# Reading a charged, methionine-lined site on a winged helix protein

How does a binder hold a surface that offers oily side chains and charges of both signs, all close together? That is the chemical problem here. The target is a winged helix-turn-helix domain-containing protein from Halobacteria, and the binder is a nanobody. Winged helix domains are best known for binding DNA.

Every outcome below is a computed score on a modelled structure, and no experiment has tested any of them.

Target: MNERKSAHWMKQLDERILEYIDRDGMATPRMMARDRAFTASPSHIWERCQMLYYIRFVEPIYSDMYDLTTDGMLYLQGKIDADHRPKPTVERVLGG

Starting nanobody: EVQLVESGGGLVQAGGSLRLSCVASGITDIEKAMAWYRQPPGNERDWVATIGRTDSDYADSVKGRFTVSRDNAKNTLYLQMNSLEPEDTATYYCWDDRNKIWGQGTLVTVSS

The two are predicted to dock like this:
Amino acid sequence: MNERKSAHWMKQLDERILEYIDRDGMATPRMMARDRAFTASPSHIWERCQMLYYIRFVEPIYSDMYDLTTDGMLYLQGKIDADHRPKPTVERVLGG
Amino acid sequence: EVQLVESGGGLVQAGGSLRLSCVASGITDIEKAMAWYRQPPGNERDWVATIGRTDSDYADSVKGRFTVSRDNAKNTLYLQMNSLEPEDTATYYCWDDRNKIWGQGTLVTVSS
């Protein structure tokens, strides 16, 4: 089993989001927030989805429905390094 | 060869009900999420409902009126639409997340 090559800015919640979508398919932040593996609010999960979208590990299908990208799958498999991507900051992703 | 086919659309009066079906041929992994979208005339596709492995979610505009379900034995996704409003008029599409494919759509027209 390959270790993931996470970036130091990534949160444990980011890993849970990617794992959820990998297993169950596309999801809204609200669906994830109802899963017992999560303790975060829908709005907090949404914020992390924006960071993961910025680095192209997830993508929105429509509205706040997120799906896993090929890069997201490769990251979970330990095959790509998240720390070599531009760091998502609140200013860069959310504008403030 | 791999296809999603929606059916059950038609003309219905406001307040009425319809049940849409989406039959998946050549696809057997219905444990991944599937969804219904709709495209009102002259507008972009909007999300309607998603059914995941253990849970479902709905757009606020349809919550309480629409129910998504599936029958694994028949490889079929359903959308039960109750209390239909003219604003629900759209072509309804099935989406399969495993194969990243759309169906061809079924037209629902809700008259006043």
């Amino acid at each position: 089993m390959n270790e993931r090559k996470s970036a130091h800015w990534m949160k444990q919640l980011d890993e849970r989001i990617l794992e959820y979508i990998d297993r169950d398919g596309m999801a809204t932040p609200r669906m994830m927030a109802r899963d017992r593996a999560f303790t975060a609010s829908p709005s907090h999960i949404w914020e992390r989805c924006q960071m993961l979208y910025y680095i192209r590990f997830v993508e929105p299908i429509y509205s706040d429905m997120y799906d896993l990208t090929t890069d997201g799958m490769l990251y979970l498999q330990g095959k790509i390094d998240a720390d070599h991507r531009p760091k998502p900051t609140v200013e860069r992703v959310l504008g403030g | 060869e791999v296809q999603l086919v929606e059916s059950g659309g038609g003309l219905v009066q406001a307040g009425g009900s319809l049940r849409l079906s989406c039959v998946a041929s050549g696809i057997t992994d219905i444990e991944k999420a599937m969804a219904w979208y709709r495209q009102p005339p002259g507008n972009e596709r909007d999300w309607v409902a998603t059914i995941g492995r253990t849970d479902s979610d709905y757009a606020d505009s349809v919550k309480g009126r629409f129910t998504v379900s599936r029958d694994n034995a028949k490889n079929t996704l359903y959308l039960q639409m109750n209390s239909l409003e003219p604003e629900d008029t759209a072509t309804y599409y099935c989406w399969d997340d495993r194969n990243k494919i759309w169906g061809q759509g079924t037209l629902v027209t809700v008259s006043s």

Binder residues are numbered straight along the chain, not by an antibody scheme. On the target, helices supply Y20 to D24, R30, M31 and R34, a loop supplies G25 to T28, and strands supply I61, Y62, M65 and D67. The starting nanobody meets them with all three of its loops (CDR1, CDR2 and CDR3) and part of its framework. Each trial changes the working design, the best version so far.

## CDR1, beside the end of a helix

Trial 1. What happens when a flexible, charged side chain gives way to an aromatic one? The mutation is K32Y. In CDR1, K32 hydrogen-bonds to the backbone of the target's D22.

Result: the mutant is more likely to bind, by the model, and becomes the working design. Y32 hydrogen-bonds to the backbone of the target's I21 and packs against R23, D24 and G25. The broader contact probably helps. Nearby, the binder's R53 also gains a salt bridge with the target's D35.

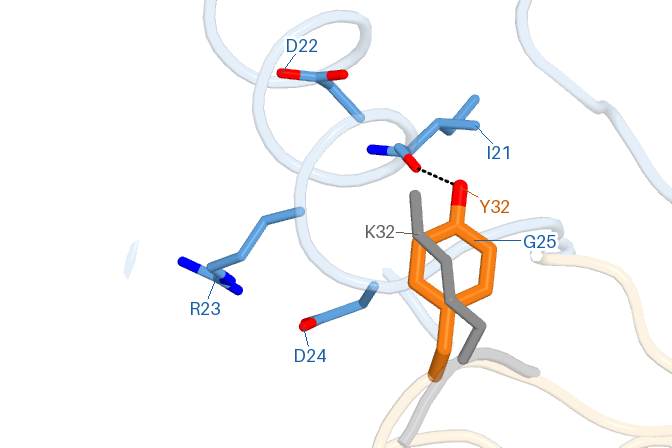
K32Y with the target's I21, D22, R23, D24 and G25; the old side chain is gray, the new one orange and the target blue. Only one of the repeated predictions is pictured each time, with dashes for its possible hydrogen bonds; the text goes by what most predictions agree on, which may be fewer bonds.

Trial 2. Can a rigid residue serve at the end of CDR1? The mutation is A35P. A35 is small and makes only slight contact with the target's M26.

Result: A35P is expected to be a weaker binder, so the working design stands. P35 does pack against M26, but Y32 loses its packing on the target's R23, D24 and G25. That loss may outweigh the local gain.

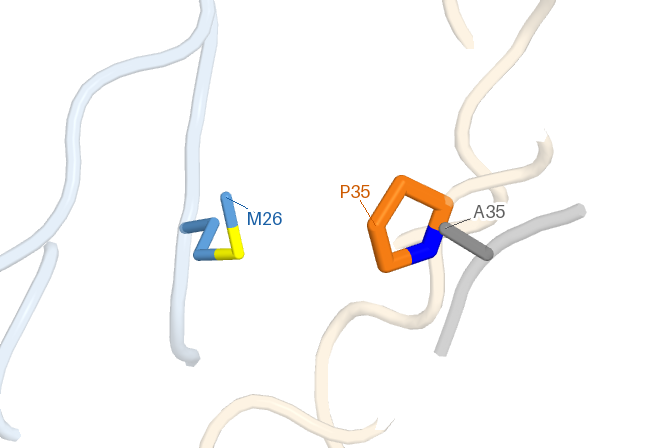
A35P with the target's M26.

## CDR3 and CDR2, on either side of the glycine-methionine turn

Trial 3. Does an acid near another acid do better without its charge? The mutation is D97N. In CDR3, D97 hydrogen-bonds to the backbone of the target's M26 and packs on that residue, while sitting close to the like-charged D67.

Result: the mutant scores below the working design, which is kept. N97 still packs on M26, now hydrogen-bonds to D67, and has moved its backbone partner from M26 to G25. These contacts don't explain the drop, though the changed backbone partner may contribute.

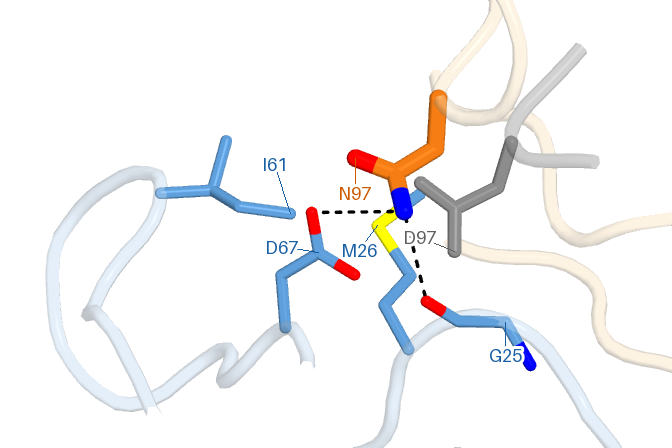
D97N with the target's G25, M26, I61 and D67.

Trial 4. How much does a long, charged arm matter in CDR2? The mutation is R53H. R53 forms salt bridges with the target's D24 and D35 and packs on D24, but lies near the positive R23.

Result: predicted affinity is about level, and R53H is not carried forward. H53 only grazes D24. Perhaps the attraction R53 feels toward the two acids is largely offset by repulsion from R23.

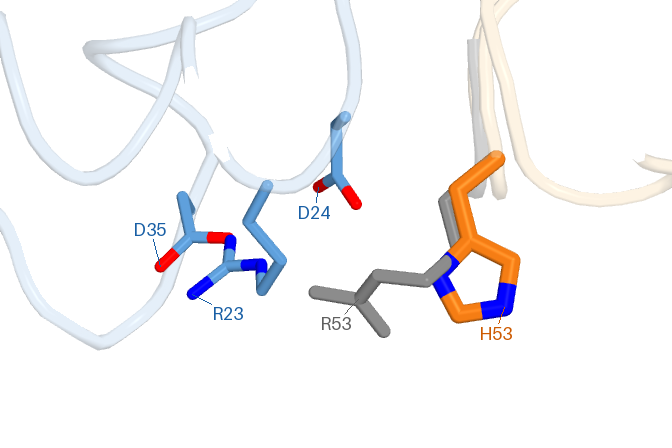
R53H with the target's R23, D24 and D35.

## CDR1 again, at position 32

Trial 5. Is an aromatic ring essential at position 32, or will a long cation do? The mutation is Y32R. Y32 hydrogen-bonds to the backbone of the target's I21 and packs on R23, D24 and G25.

Result: the model sees no real difference, and the working design keeps Y32. R32 hydrogen-bonds to the backbones of I21 and D22 and packs on G25. The extra hydrogen bond may make up for the lost packing.

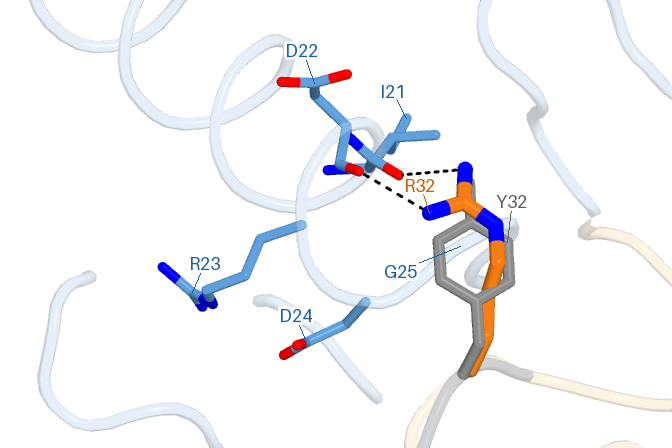
Y32R with the target's I21, D22, R23, D24 and G25.

Trial 6. What is the tyrosine's hydroxyl worth? The mutation is Y32F, which keeps the ring and removes the group behind the hydrogen bond to I21's backbone.

Result: Y32F is predicted to bind about as well as its parent, and it is not adopted. F32 still packs on the target's R23, D24 and G25 but has no hydrogen bond. The ring's packing seems to be enough without it.

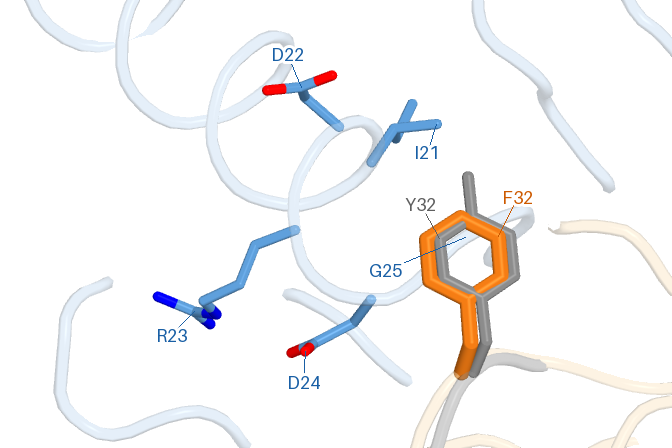
Y32F with the target's I21, D22, R23, D24 and G25.

## The floor of the site, under CDR2 and CDR3

Trial 7. What can a large side chain do where there was none? The mutation is G52R. G52, in CDR2, lies beside the target's M31 and hardly meets it.

Result: G52R is expected to be a stronger binder and becomes the working design. R52 hydrogen-bonds to the backbones of the target's Y20, G25 and M26 and to the side chain of Y20. It also packs on Y20, D24, A27 and M31, despite the like charge of R23 nearby. Its length and many polar hydrogens probably let it serve several partners at once. Elsewhere, R53 loses its bridge to the target's D35, while Y37 gains a hydrogen bond to the backbone of I61.

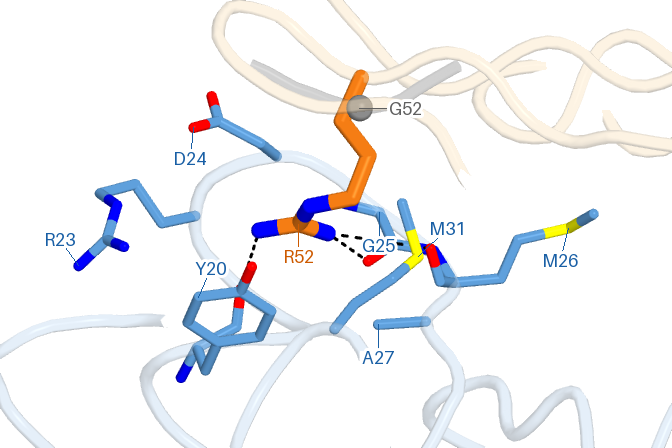
G52R with the target's Y20, R23, D24, G25, M26, A27 and M31.

Trial 8. Would an aromatic ring suit position 97, beside M26? The mutation is D97Y. D97 still hydrogen-bonds to the target's M26 backbone, packs on M26 and sits near D67.

Result: the mutant scores far below the working design, which is retained. The model no longer places the nanobody with confidence, so there are no new contacts to read. Tyrosine is much bulkier than aspartate and may not fit here.

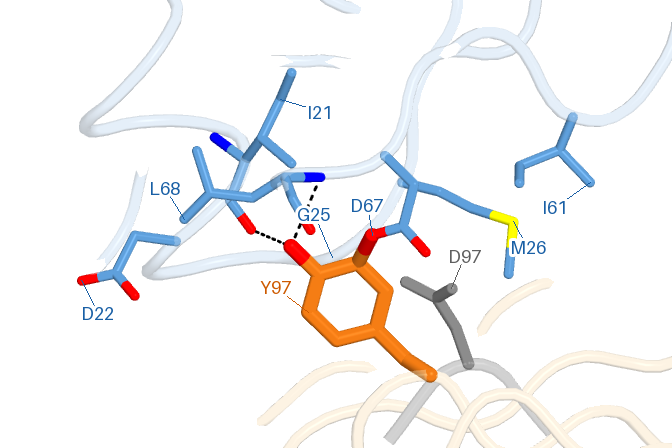
D97Y with the target's I21, D22, G25, M26, I61, D67 and L68.

Trial 9. How does a purely oily side chain compare with a small polar one among the methionines? The mutation is T50I. T50, in CDR2, packs on the target's M65.

Result: predicted affinity is higher, and I50 joins the working design. I50 packs on M26, M31 and M65 together. A larger, nonpolar side chain plausibly suits this oily patch better. W47 also gains hydrogen bonds to the target's S63 and D64, and W102 packs on I61, so the benefit may not be purely local.

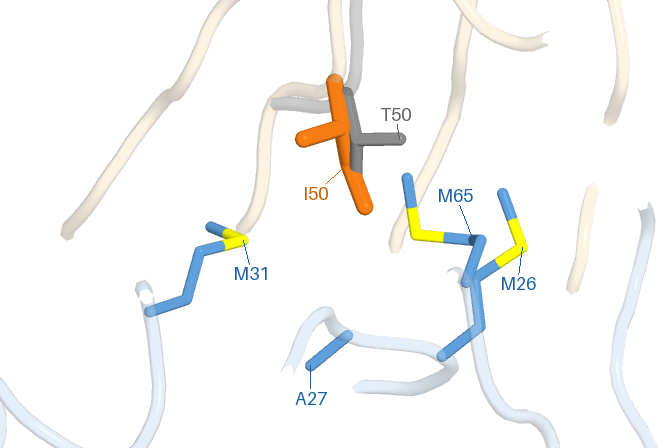
T50I with the target's M26, A27, M31 and M65.

## CDR1 and CDR2, around D24 and the turn

Trial 10. Is there room for a big ring at position 33? The mutation is A33W. A33, in CDR1, pairs backbone to backbone with the target's D24 and packs on G25.

Result: A33W is far less likely to bind, by the model, and is dropped. Again the complex has no trustworthy placement. Tryptophan is probably too large for a spot where the two chains run this close.

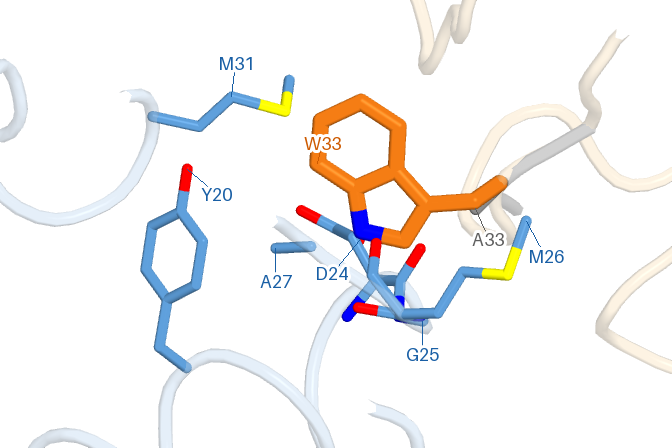
A33W, laid onto the earlier design's pose, with the target's Y20, D24, G25, M26, A27 and M31.

Trial 11. Does position 52 need arginine itself, or only a long cation? The mutation is R52K. R52 hydrogen-bonds to Y20 and to the backbones of Y20, G25 and M26, and packs on Y20, D24, A27 and M31.

Result: the two come out nearly even, and R52 stays. K52 keeps the hydrogen bonds to the backbones of G25 and M26, packs on D24, G25 and M31, and adds a salt bridge with D24. That bridge may compensate for the lost contacts with Y20.

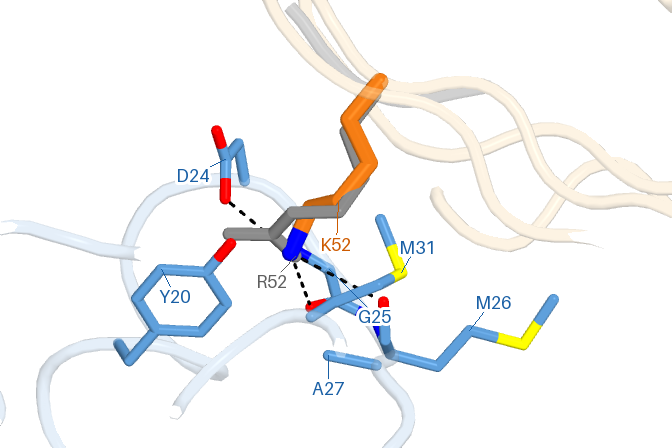
R52K with the target's Y20, D24, G25, M26, A27 and M31.

Trial 12. Must an acid face the target's arginines from position 57? The mutation is D57H. D57, in CDR2, forms salt bridges with R30 and R34 and packs on M31.

Result: D57H scores neither clearly above nor clearly below its parent, and the working design is unchanged. H57 still packs on M31 and hydrogen-bonds to R34. The binder's D55 and D60, which also pair with these arginines, may cover for the missing charge.

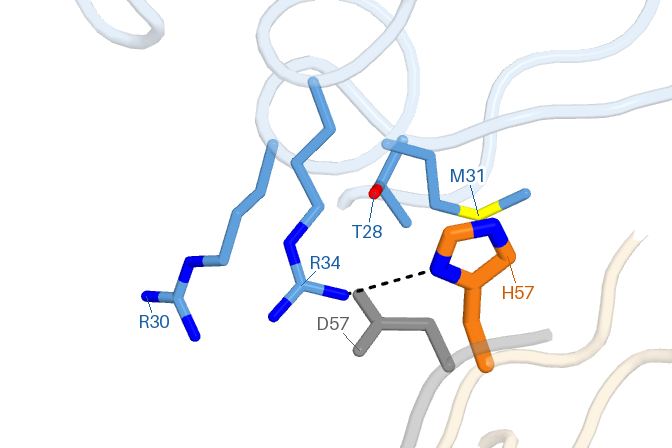
D57H with the target's T28, R30, M31 and R34.

Trial 13. What if position 52 stays polar but becomes short? The mutation is R52S, which removes the reach of R52 to Y20, G25, M26 and their neighbors.

Result: R52S is predicted to bind worse, and R52 remains. S52 scarcely meets Y20, D24 and M31. Its side chain is likely too short to replace the hydrogen bonds that arginine and lysine can make.

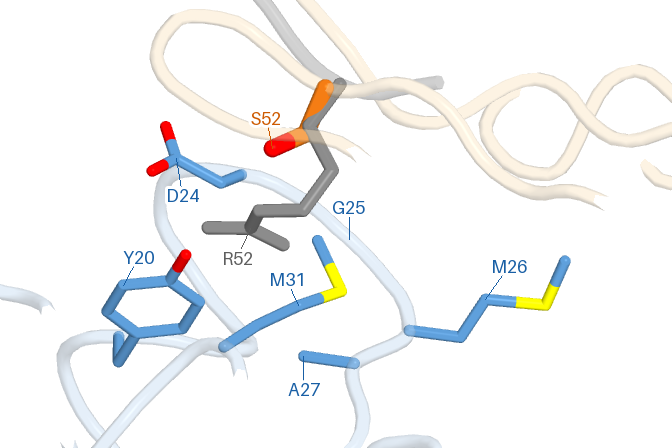
R52S with the target's Y20, D24, G25, M26, A27 and M31.

Trial 14. What if position 57 has no side chain at all? The mutation is D57G, which takes away the salt bridges to R30 and R34 and the packing on M31.

Result: predicted affinity hardly moves, and D57 is kept. G57 has only faint contact with M31, and Y58 loses its backbone hydrogen bond to R30. As with histidine, the neighboring acids may be compensating.

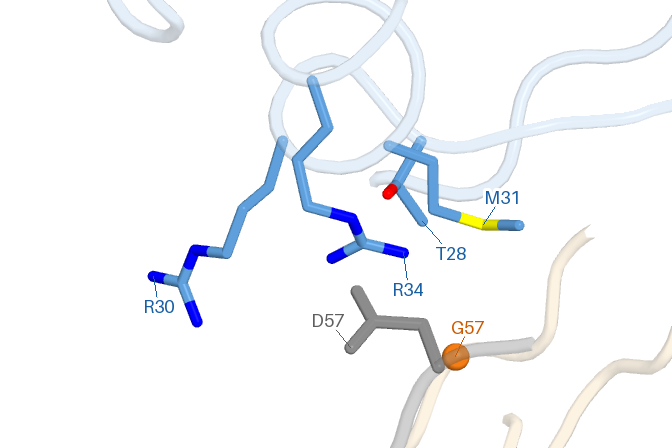
D57G with the target's T28, R30, M31 and R34.

## The rim, at CDR3 and CDR2

Trial 15. Does CDR3 need its large ring at position 95? The mutation is W95V. W95 packs on the target's M26 and I61.

Result: W95V is on a par with the working design and does not replace it. V95 keeps M26 and gives up I61. A modest nonpolar side chain may be sufficient against M26.

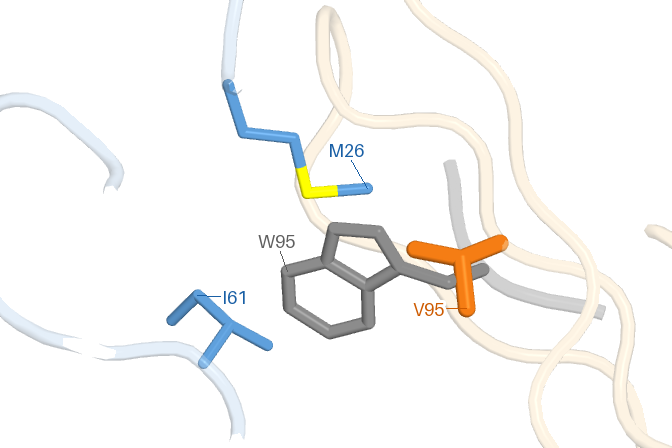
W95V with the target's M26 and I61.

Trial 16. What does the acid at position 55 contribute? The mutation is D55G. D55, in CDR2, has a salt bridge with the target's R34 and packs on M31.

Result: the model rates the pair about equal, so D55 stays. G55 has no lasting contact with the target, while R52 gains a salt bridge with D24. D57, still able to pair with R34, may soften the loss.

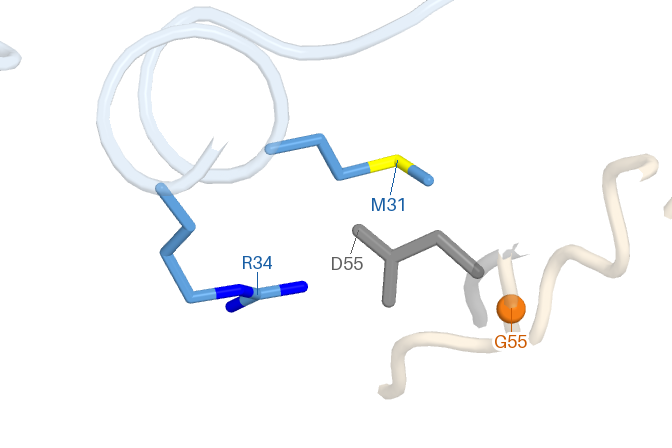
D55G with the target's M31 and R34.

## What this target wants from a binder

The best design overall is the start plus K32Y + G52R + T50I. It scores far above the starting nanobody, and the model places it with confidence.

Final nanobody: EVQLVESGGGLVQAGGSLRLSCVASGITDIEYAMAWYRQPPGNERDWVAIIRRTDSDYADSVKGRFTVSRDNAKNTLYLQMNSLEPEDTATYYCWDDRNKIWGQGTLVTVSS

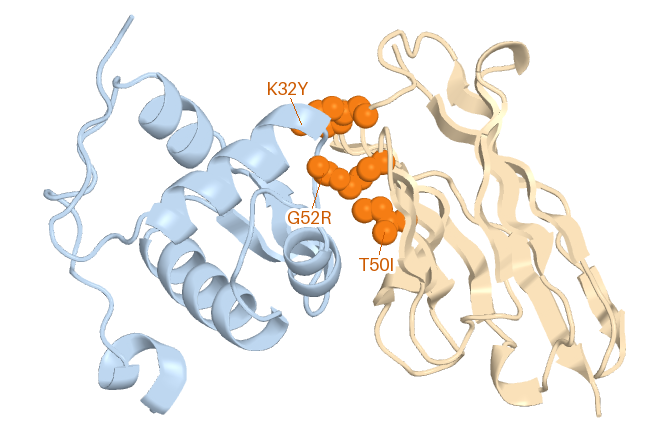
The whole final complex, target pale blue and binder pale orange, with the side chains that differ from the start as orange spheres.

The predictions favor three features. At position 52, they favor a long cation that can hydrogen-bond to the backbones of G25 and M26; arginine and lysine do about equally well, and serine falls short. At position 50, they favor an oily side chain that fills the space among M26, M31 and M65, though only threonine and isoleucine are compared. At position 32, they favor broad contact near D24 and G25: tyrosine, phenylalanine and arginine are close to equal, and tyrosine beats the original lysine.

They also favor keeping some residues small. Tryptophan at 33 and tyrosine at 97 both cost the model its confident placement. Aspartate at 97 also outscores asparagine, for reasons the contacts leave open. Proline at 35 is disfavored.

The acids at 55 and 57 face R34 and R30, yet each can be lost singly at little predicted cost. Losing both is untested. R53 and W95 likewise tolerate the one replacement tried at each. Y37, W47 and K100 touch I61, M65 and D67, but no trial changes them, so their importance remains an open question.